Biochemist: The surface this minibinder covers on the translationally-controlled tumor protein homolog consists mainly of two loops, one of them acidic, and the side of a helix.

The target sequence is: MIIYKDIVSGDEMFSDAYKMKVLDDYFYELEGKITTEKGGIDESAIGGNASAEDAVEGLEESGTTGCNIVIAQRLQETQFTKAQYKVYIKDYSKKVLEYLTKNKPERVDGFKAASAAGMKRVMGNFKNWQFFTGEKMDQDGMVALMDYREDGKTPYMLFFKDGLEEEKF

The 73-residue starting binder is: NLEELKAEKERNKQGYRAFKKAVVEARRSPPSSPARAFFRSKEGEFFTRKVRLQYQEKSTELLLKIWAAEEAQ

Structure prediction before any mutation:
Amino acid sequence: MIIYKDIVSGDEMFSDAYKMKVLDDYFYELEGKITTEKGGIDESAIGGNASAEDAVEGLEESGTTGCNIVIAQRLQETQFTKAQYKVYIKDYSKKVLEYLTKNKPERVDGFKAASAAGMKRVMGNFKNWQFFTGEKMDQDGMVALMDYREDGKTPYMLFFKDGLEEEKF
Amino acid sequence: NLEELKAEKERNKQGYRAFKKAVVEARRSPPSSPARAFFRSKEGEFFTRKVRLQYQEKSTELLLKIWAAEEAQ
Repeated sequence: MIIYKDIVSGDEMFSDAYKMKVLDDYFYELEGKITTEKGGIDESAIGGNASAEDAVEGLEESGTTGCNIVIAQRLQETQFTKAQYKVYIKDYSKKVLEYLTKNKPERVDGFKAASAAGMKRVMGNFKNWQFFTGEKMDQDGMVALMDYREDGKTPYMLFFKDGLEEEKF
Repeated sequence: NLEELKAEKERNKQGYRAFKKAVVEARRSPPSSPARAFFRSKEGEFFTRKVRLQYQEKSTELLLKIWAAEEAQ
């Protein structure tokens, strides 16, 4: 099993358990599904319990409904205006570039070349994204993007490919 | 100045970490604790999210100020 860790926060963002592909040489795109998981929210998911919004009595006893990737990886929803996201992504991309320069210099040119098209995709669909941090909600860490397929029912998520370090398990 | 802005950004990051720790501790308190009841409620979840977003907004503002200060050099 391969796990994919954010180079900034160290959070496990996902594993090879999901259907995934490379998109624009800039993202891993993962396909998820909407599911309901029983049990309460554990302590590490503080403040990120956006997907458990149904008004069922005994909230601590009700299930959590949402994207299986978000639930299993304990990803935490956050919000951005377009202006805030542009600031975030400029900073995060700088950190990725610094990491690549030191550790994977052969990826530097590819990362730079892919960034314009990658950002055009993000900005062109900005109103539709939901945003997710890793479990630790690191202020500087990777923020994944989620939207739905054309069917309105199948979630998919984008993660920054060059911001991930693979760890064989 | 640039160094003061970077220090303020780091304090903001550390302030949020402290807040997260306090929320976890409150949620682990004995069942009779009012803090536990609050932070496990929907109102407590909304409050915690609001605080997280406030820290995120501050981080964004500080990054903009840092970059403006860097460009002025």

How do they meet?

Structural biologist: All the structures and binding effects here are computed predictions, with none measured at the bench. Binder helix 1 sets Lys9 and Lys13 against the acidic loop, which carries target Asp138 and Asp140. Binder helix 3 runs past the loop around target Gln79 to the helix bearing target Val87.

Biochemist: Take R49K, in helix 3, where binder Arg49 has no lasting contact with the target. Does it impair binding?

Structural biologist: No, it improves predicted binding, and the variant becomes the incumbent, the best design so far and the basis for the next change. The binder shifts, and Lys49 only grazes target Gln79, which hardly explains the gain.

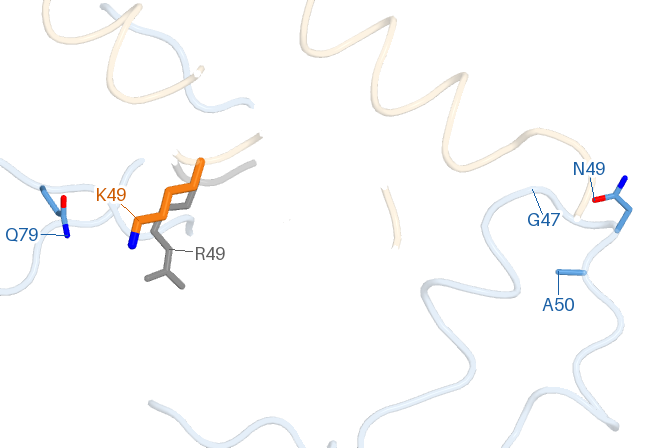
R49K is shown with target Gly47, Asn49, Ala50 and Gln79, with the old side chain gray, the new one orange and target residues blue. Throughout, dashed lines are the polar contacts of just the one model drawn; only those that persist from model to model count as bonds in the text.

Biochemist: Binder Tyr55, in helix 3, hydrogen-bonds through its backbone to target Gln139. With Y55F, is binding tightened or loosened?

Structural biologist: Seemingly neither, in the model, so Tyr55 stays. Phenylalanine makes the same backbone bond, which suggests that the hydroxyl adds little.

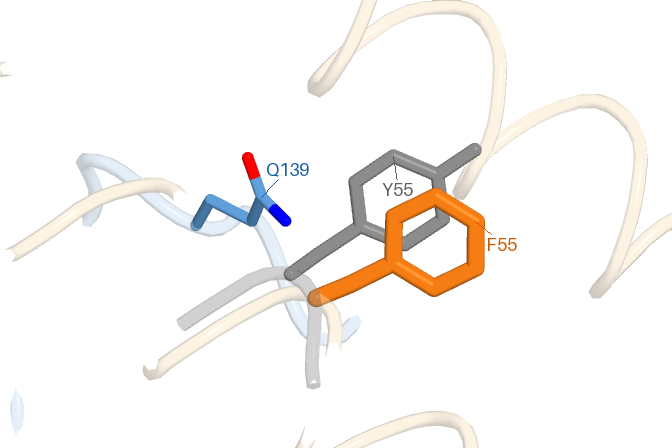
Y55F is shown beside target Gln139.

Biochemist: Binder Arg40, in helix 2, touches target Glu60 in the starting design but has no regular partner in the incumbent. Does the R40A variant bind more tightly or more loosely?

Structural biologist: More loosely, by prediction, so Arg40 is kept. Ala40 has no partner either, while the binder moves and its Tyr16 meets target Met137. The contacts leave the loss unexplained, though longer-range attraction to this acidic target may matter.

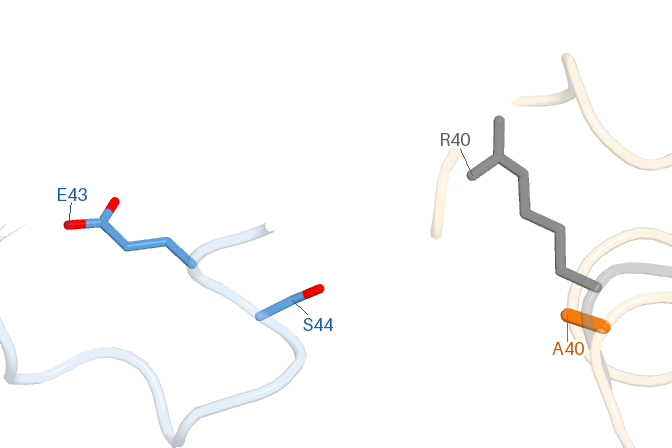
R40A is shown with target Glu43 and Ser44.

Biochemist: Suppose K49S replaces the binder lysine that brushes target Gln79. What happens to binding?

Structural biologist: Predicted binding stays put, and Lys49 remains. Ser49 hydrogen-bonds to Gln79, but the binder resettles, gaining some contacts and losing others, including the bond from its Gln56 to target Thr78. Since serine does about as well as lysine, the earlier gain may come from removing arginine.

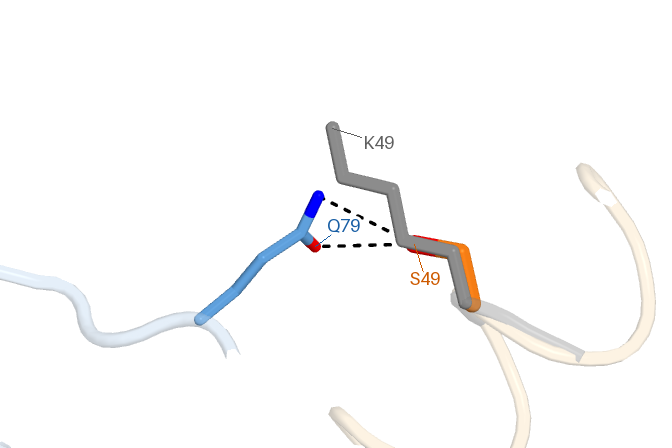
K49S is shown beside target Gln79, with the old binder laid onto the new pose.

Biochemist: Binder Lys20, in helix 1, hydrogen-bonds to the backbone of target Lys136 and rests against Met137. What is the expected outcome of K20M?

Structural biologist: Likely much improved binding, and this becomes the incumbent. Met20 gives up the hydrogen bond but stays against Met137. As the binder repositions, its Lys13 presses against target Gln139 and Asp140, its Tyr16 bonds to target Thr78, and its Arg52 leaves target Met137. Shedding a positive charge beside the target's nonpolar Met137 and positive Lys136 is a plausible reason.

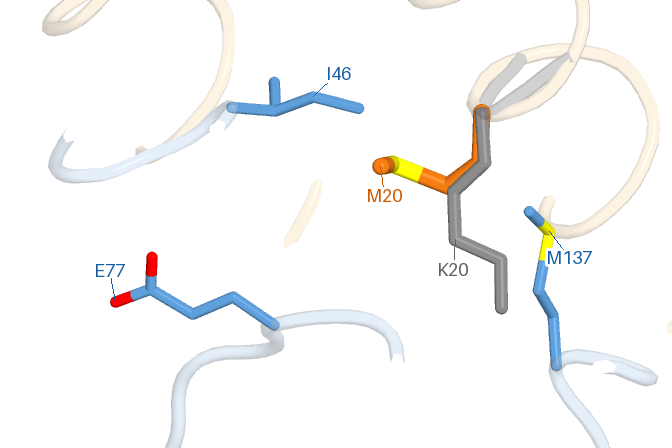
K20M is shown with target Ile46, Glu77 and Met137, with the old binder laid onto the new pose.

Biochemist: Binder Glu45, in helix 3, just skims target Asn49. Is E45Q deleterious?

Structural biologist: No, it is predicted to be neutral, and Glu45 stays. The binder shifts and Gln45 lies against target Ile46, but neither that contact nor the lost charge seems to count for much.

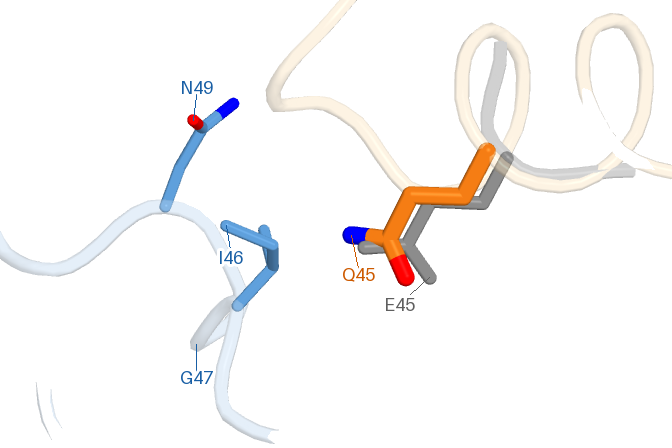
E45Q is shown with target Ile46, Gly47 and Asn49.

Biochemist: Binder Trp67, late in helix 3, covers target Val87, Lys90 and Asp91. Does W67F impair binding?

Structural biologist: Yes, modelled binding is impaired, so Trp67 is retained. Phe67 reaches Lys90 and Asp91 but misses Val87. Binder Glu70 gains a salt bridge to target Lys94, while binder Tyr16 and Arg52 each lose a hydrogen bond and Leu53 leaves target Phe80. The cost may lie in those distant losses as much as in the smaller ring.

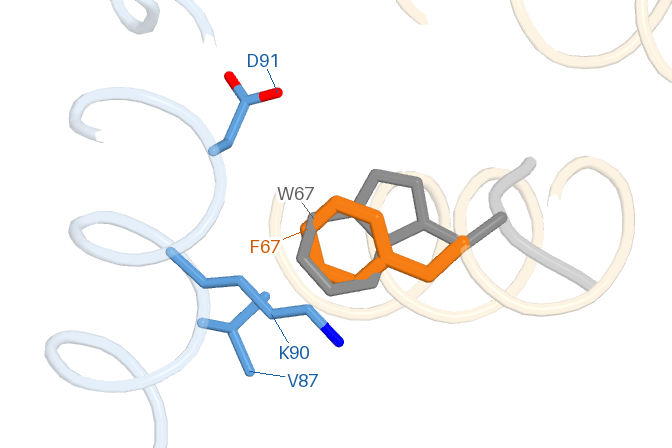
W67F is shown against target Val87, Lys90 and Asp91.

Biochemist: Binder Arg52, in helix 3, lies along target Glu77 and Thr78, hydrogen-bonding to the Glu77 backbone and to Gln79. With R52L, is binding tightened or loosened?

Structural biologist: Tightened, by the look of the prediction, so Leu52 joins Lys49 and Met20 in the incumbent. It nestles against target Thr78 and Gln79. The binder shifts, bringing its Met20 to target Gln76, its Lys21 to target Met137 and its Gln56 into a hydrogen bond with target Gln139, though some packing elsewhere is lost. A compact nonpolar side chain may let the helices sit better against both loops.

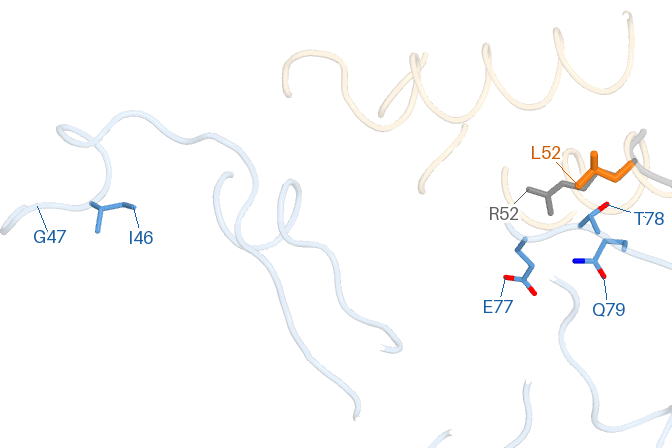
R52L is shown with target Ile46, Gly47, Glu77, Thr78 and Gln79.

Biochemist: Binder Arg17, in helix 1, bonds to the backbone of target Lys136 and touches Met137. Does the R17K variant bind more tightly or more loosely than the incumbent?

Structural biologist: Neither; it is predicted to bind about as well, and Arg17 stays. Lys17 keeps the Met137 contact without the backbone bond, and binder Gln56 loses its bond to target Gln139. Both bonds therefore look dispensable.

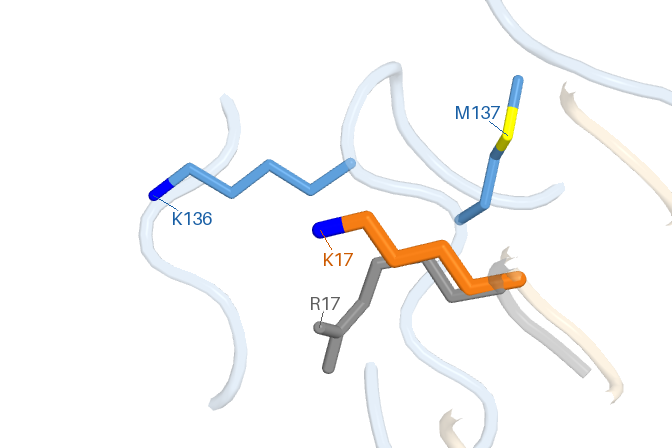
R17K is shown beside target Lys136 and Met137.

Biochemist: Suppose the next step is W67H, replacing the binder tryptophan over target Val87, Lys90 and Asp91. What happens?

Structural biologist: Computed binding holds level, and the incumbent stands. His67 contacts only Asp91, but hydrogen-bonds to it. Binder Lys9 also gains a bond to target Gln139, while binder Lys13 loses packing against target Asp140. The polar gains may offset the smaller covered surface.

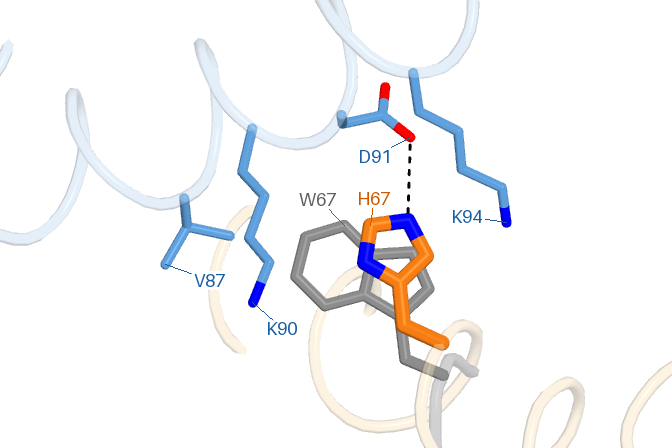
W67H is shown with target Val87, Lys90, Asp91 and Lys94.

Biochemist: Binder Gln56, in helix 3, hydrogen-bonds to target Thr78, Gln139 and the Gln79 backbone, and touches Phe80 and Gln84. Give me the expected outcome of Q56N.

Structural biologist: Likely comparable to the incumbent, which keeps Gln56. Asn56 preserves those hydrogen bonds and the Phe80 contact, though it falls short of Gln84, and binder Tyr16 picks up target Thr133. The amide group seems to matter more than the length of its tether.

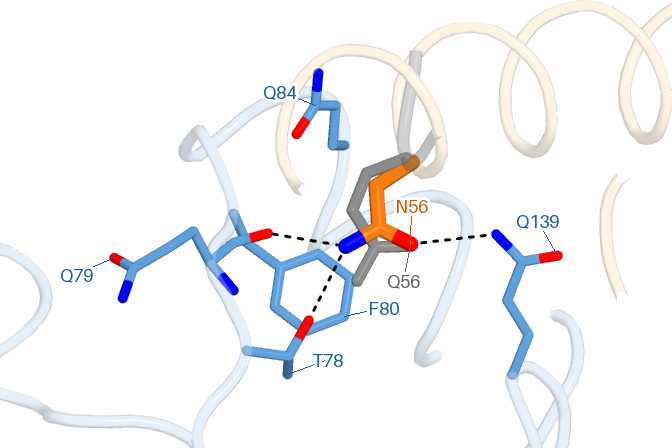
Q56N is shown among target Thr78, Gln79, Phe80, Gln84 and Gln139.

Biochemist: Binder Trp67 still spans target Val87, Lys90 and Asp91. Is W67F deleterious now that the binder carries Leu52?

Structural biologist: No, here it is predicted to be neutral, and Trp67 stays. Phe67 again misses Val87, but the earlier distant losses do not recur. Binder Lys13 trades packing on target Asp140 for Gln139, binder Lys9 bonds to that glutamine, and binder Thr60 meets target Gln84. The effect of this change apparently depends on how the rest of the binder sits.

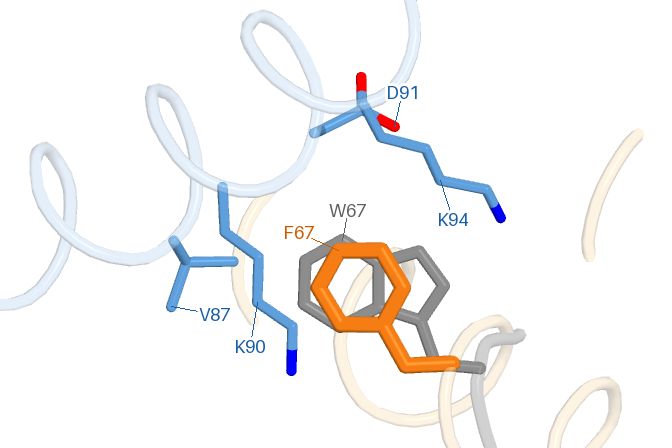
W67F is shown with target Val87, Lys90, Asp91 and Lys94.

Biochemist: Binder Tyr16, in helix 1, hydrogen-bonds to target Thr78 and leans on Gln139. Does Y16E impair binding?

Structural biologist: Yes, predicted binding is impaired, so Tyr16 remains. Glu16 bonds to both Thr78 and Gln139 and touches target Met137. Among other rearrangements, binder Arg17 loses its bond to target Lys136, and binder Met20 leaves target Gln76. Replacing a ring with a negative charge near target Asp138 and Asp140 may cost more than the new bonds repay.

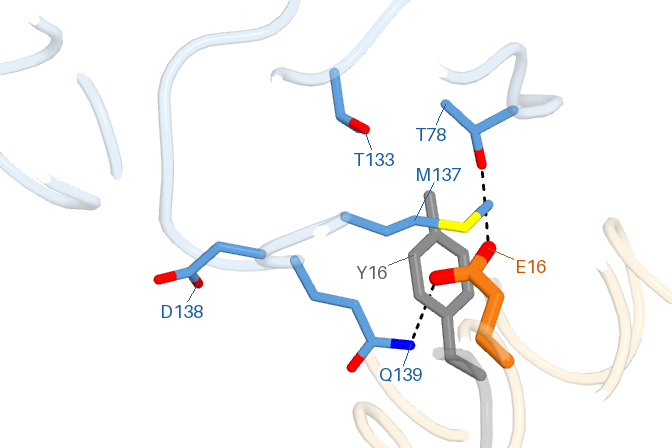
Y16E is shown with target Thr78, Thr133, Met137, Asp138 and Gln139.

Biochemist: Binder Leu53, in helix 3, sits against target Gln79 and Phe80, with its backbone bonded to Gln84. With L53W, is binding tightened or loosened?

Structural biologist: Seemingly neither, as modelled, and Leu53 stays. Tryptophan makes the same contacts, so the site appears to accept extra bulk without rewarding it.

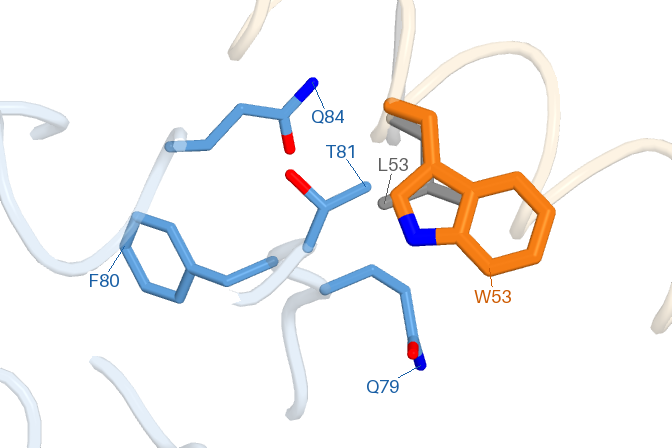
L53W is shown with target Gln79, Phe80, Thr81 and Gln84.

Biochemist: Binder Met20 touches target Gln76 and Met137. Does the M20E variant bind more tightly or more loosely?

Structural biologist: Neither; it is expected to bind about as well, so Met20 is kept. Glu20 retains Met137 but loses Gln76. Binder Tyr16 gains target Met137, and binder Leu52 leaves target Thr78. Because glutamate serves too, the large gain from K20M probably owes more to removing lysine than to adding a nonpolar group.

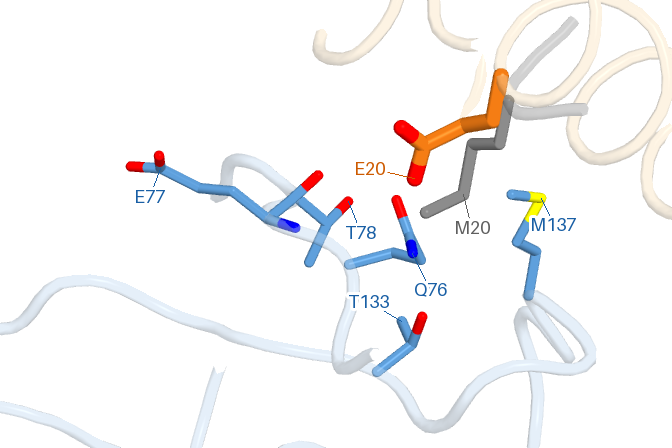
M20E is shown with target Gln76, Glu77, Thr78, Thr133 and Met137.

Biochemist: Which design comes out best overall?

Structural biologist: The one carrying R49K, K20M and R52L. It is predicted to bind far better than the starting design, and its interface is modelled with confidence.

Its sequence is: NLEELKAEKERNKQGYRAFMKAVVEARRSPPSSPARAFFRSKEGEFFTKKVLLQYQEKSTELLLKIWAAEEAQ

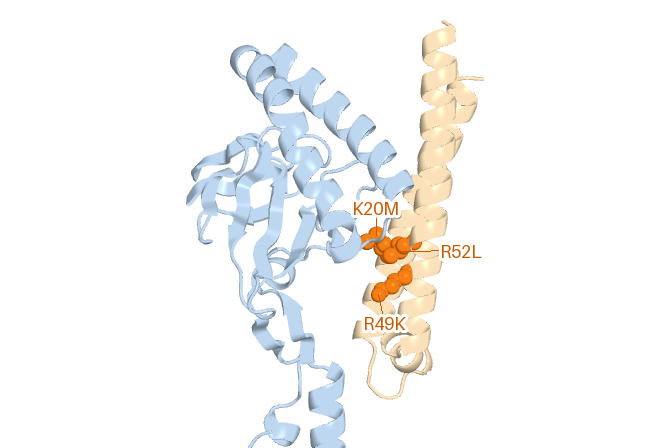
The whole final complex is shown with the target pale blue, the binder pale orange and the side chains changed by R49K, K20M and R52L as orange spheres.

Biochemist: So what does this target want from a binder?

Structural biologist: On binder helix 1, the favored design has Lys9 and Lys13 forming salt bridges to the acidic loop, though neither is varied here. The predictions prefer tyrosine to glutamate at position 16, between target Thr78 and Gln139. Beside target Met137, they accept arginine or lysine at 17 and favor methionine or glutamate at 20.

On binder helix 3, they favor lysine or serine at 49 and leucine at 52. Either amide works at 56, linking the two target loops, and either leucine or tryptophan at 53. Binder Thr60, Leu63, Leu64 and Trp67 cover the target helix around Val87. Tryptophan is the safer choice at 67, although phenylalanine and histidine match it with Leu52 present.

The predictions argue against lysine at binder position 20, arginine at 49 or 52, glutamate at 16 and alanine at 40. Positive charge thus seems to suit this acidic target only in particular places, and an added hydrogen bond does not by itself mean tighter predicted binding.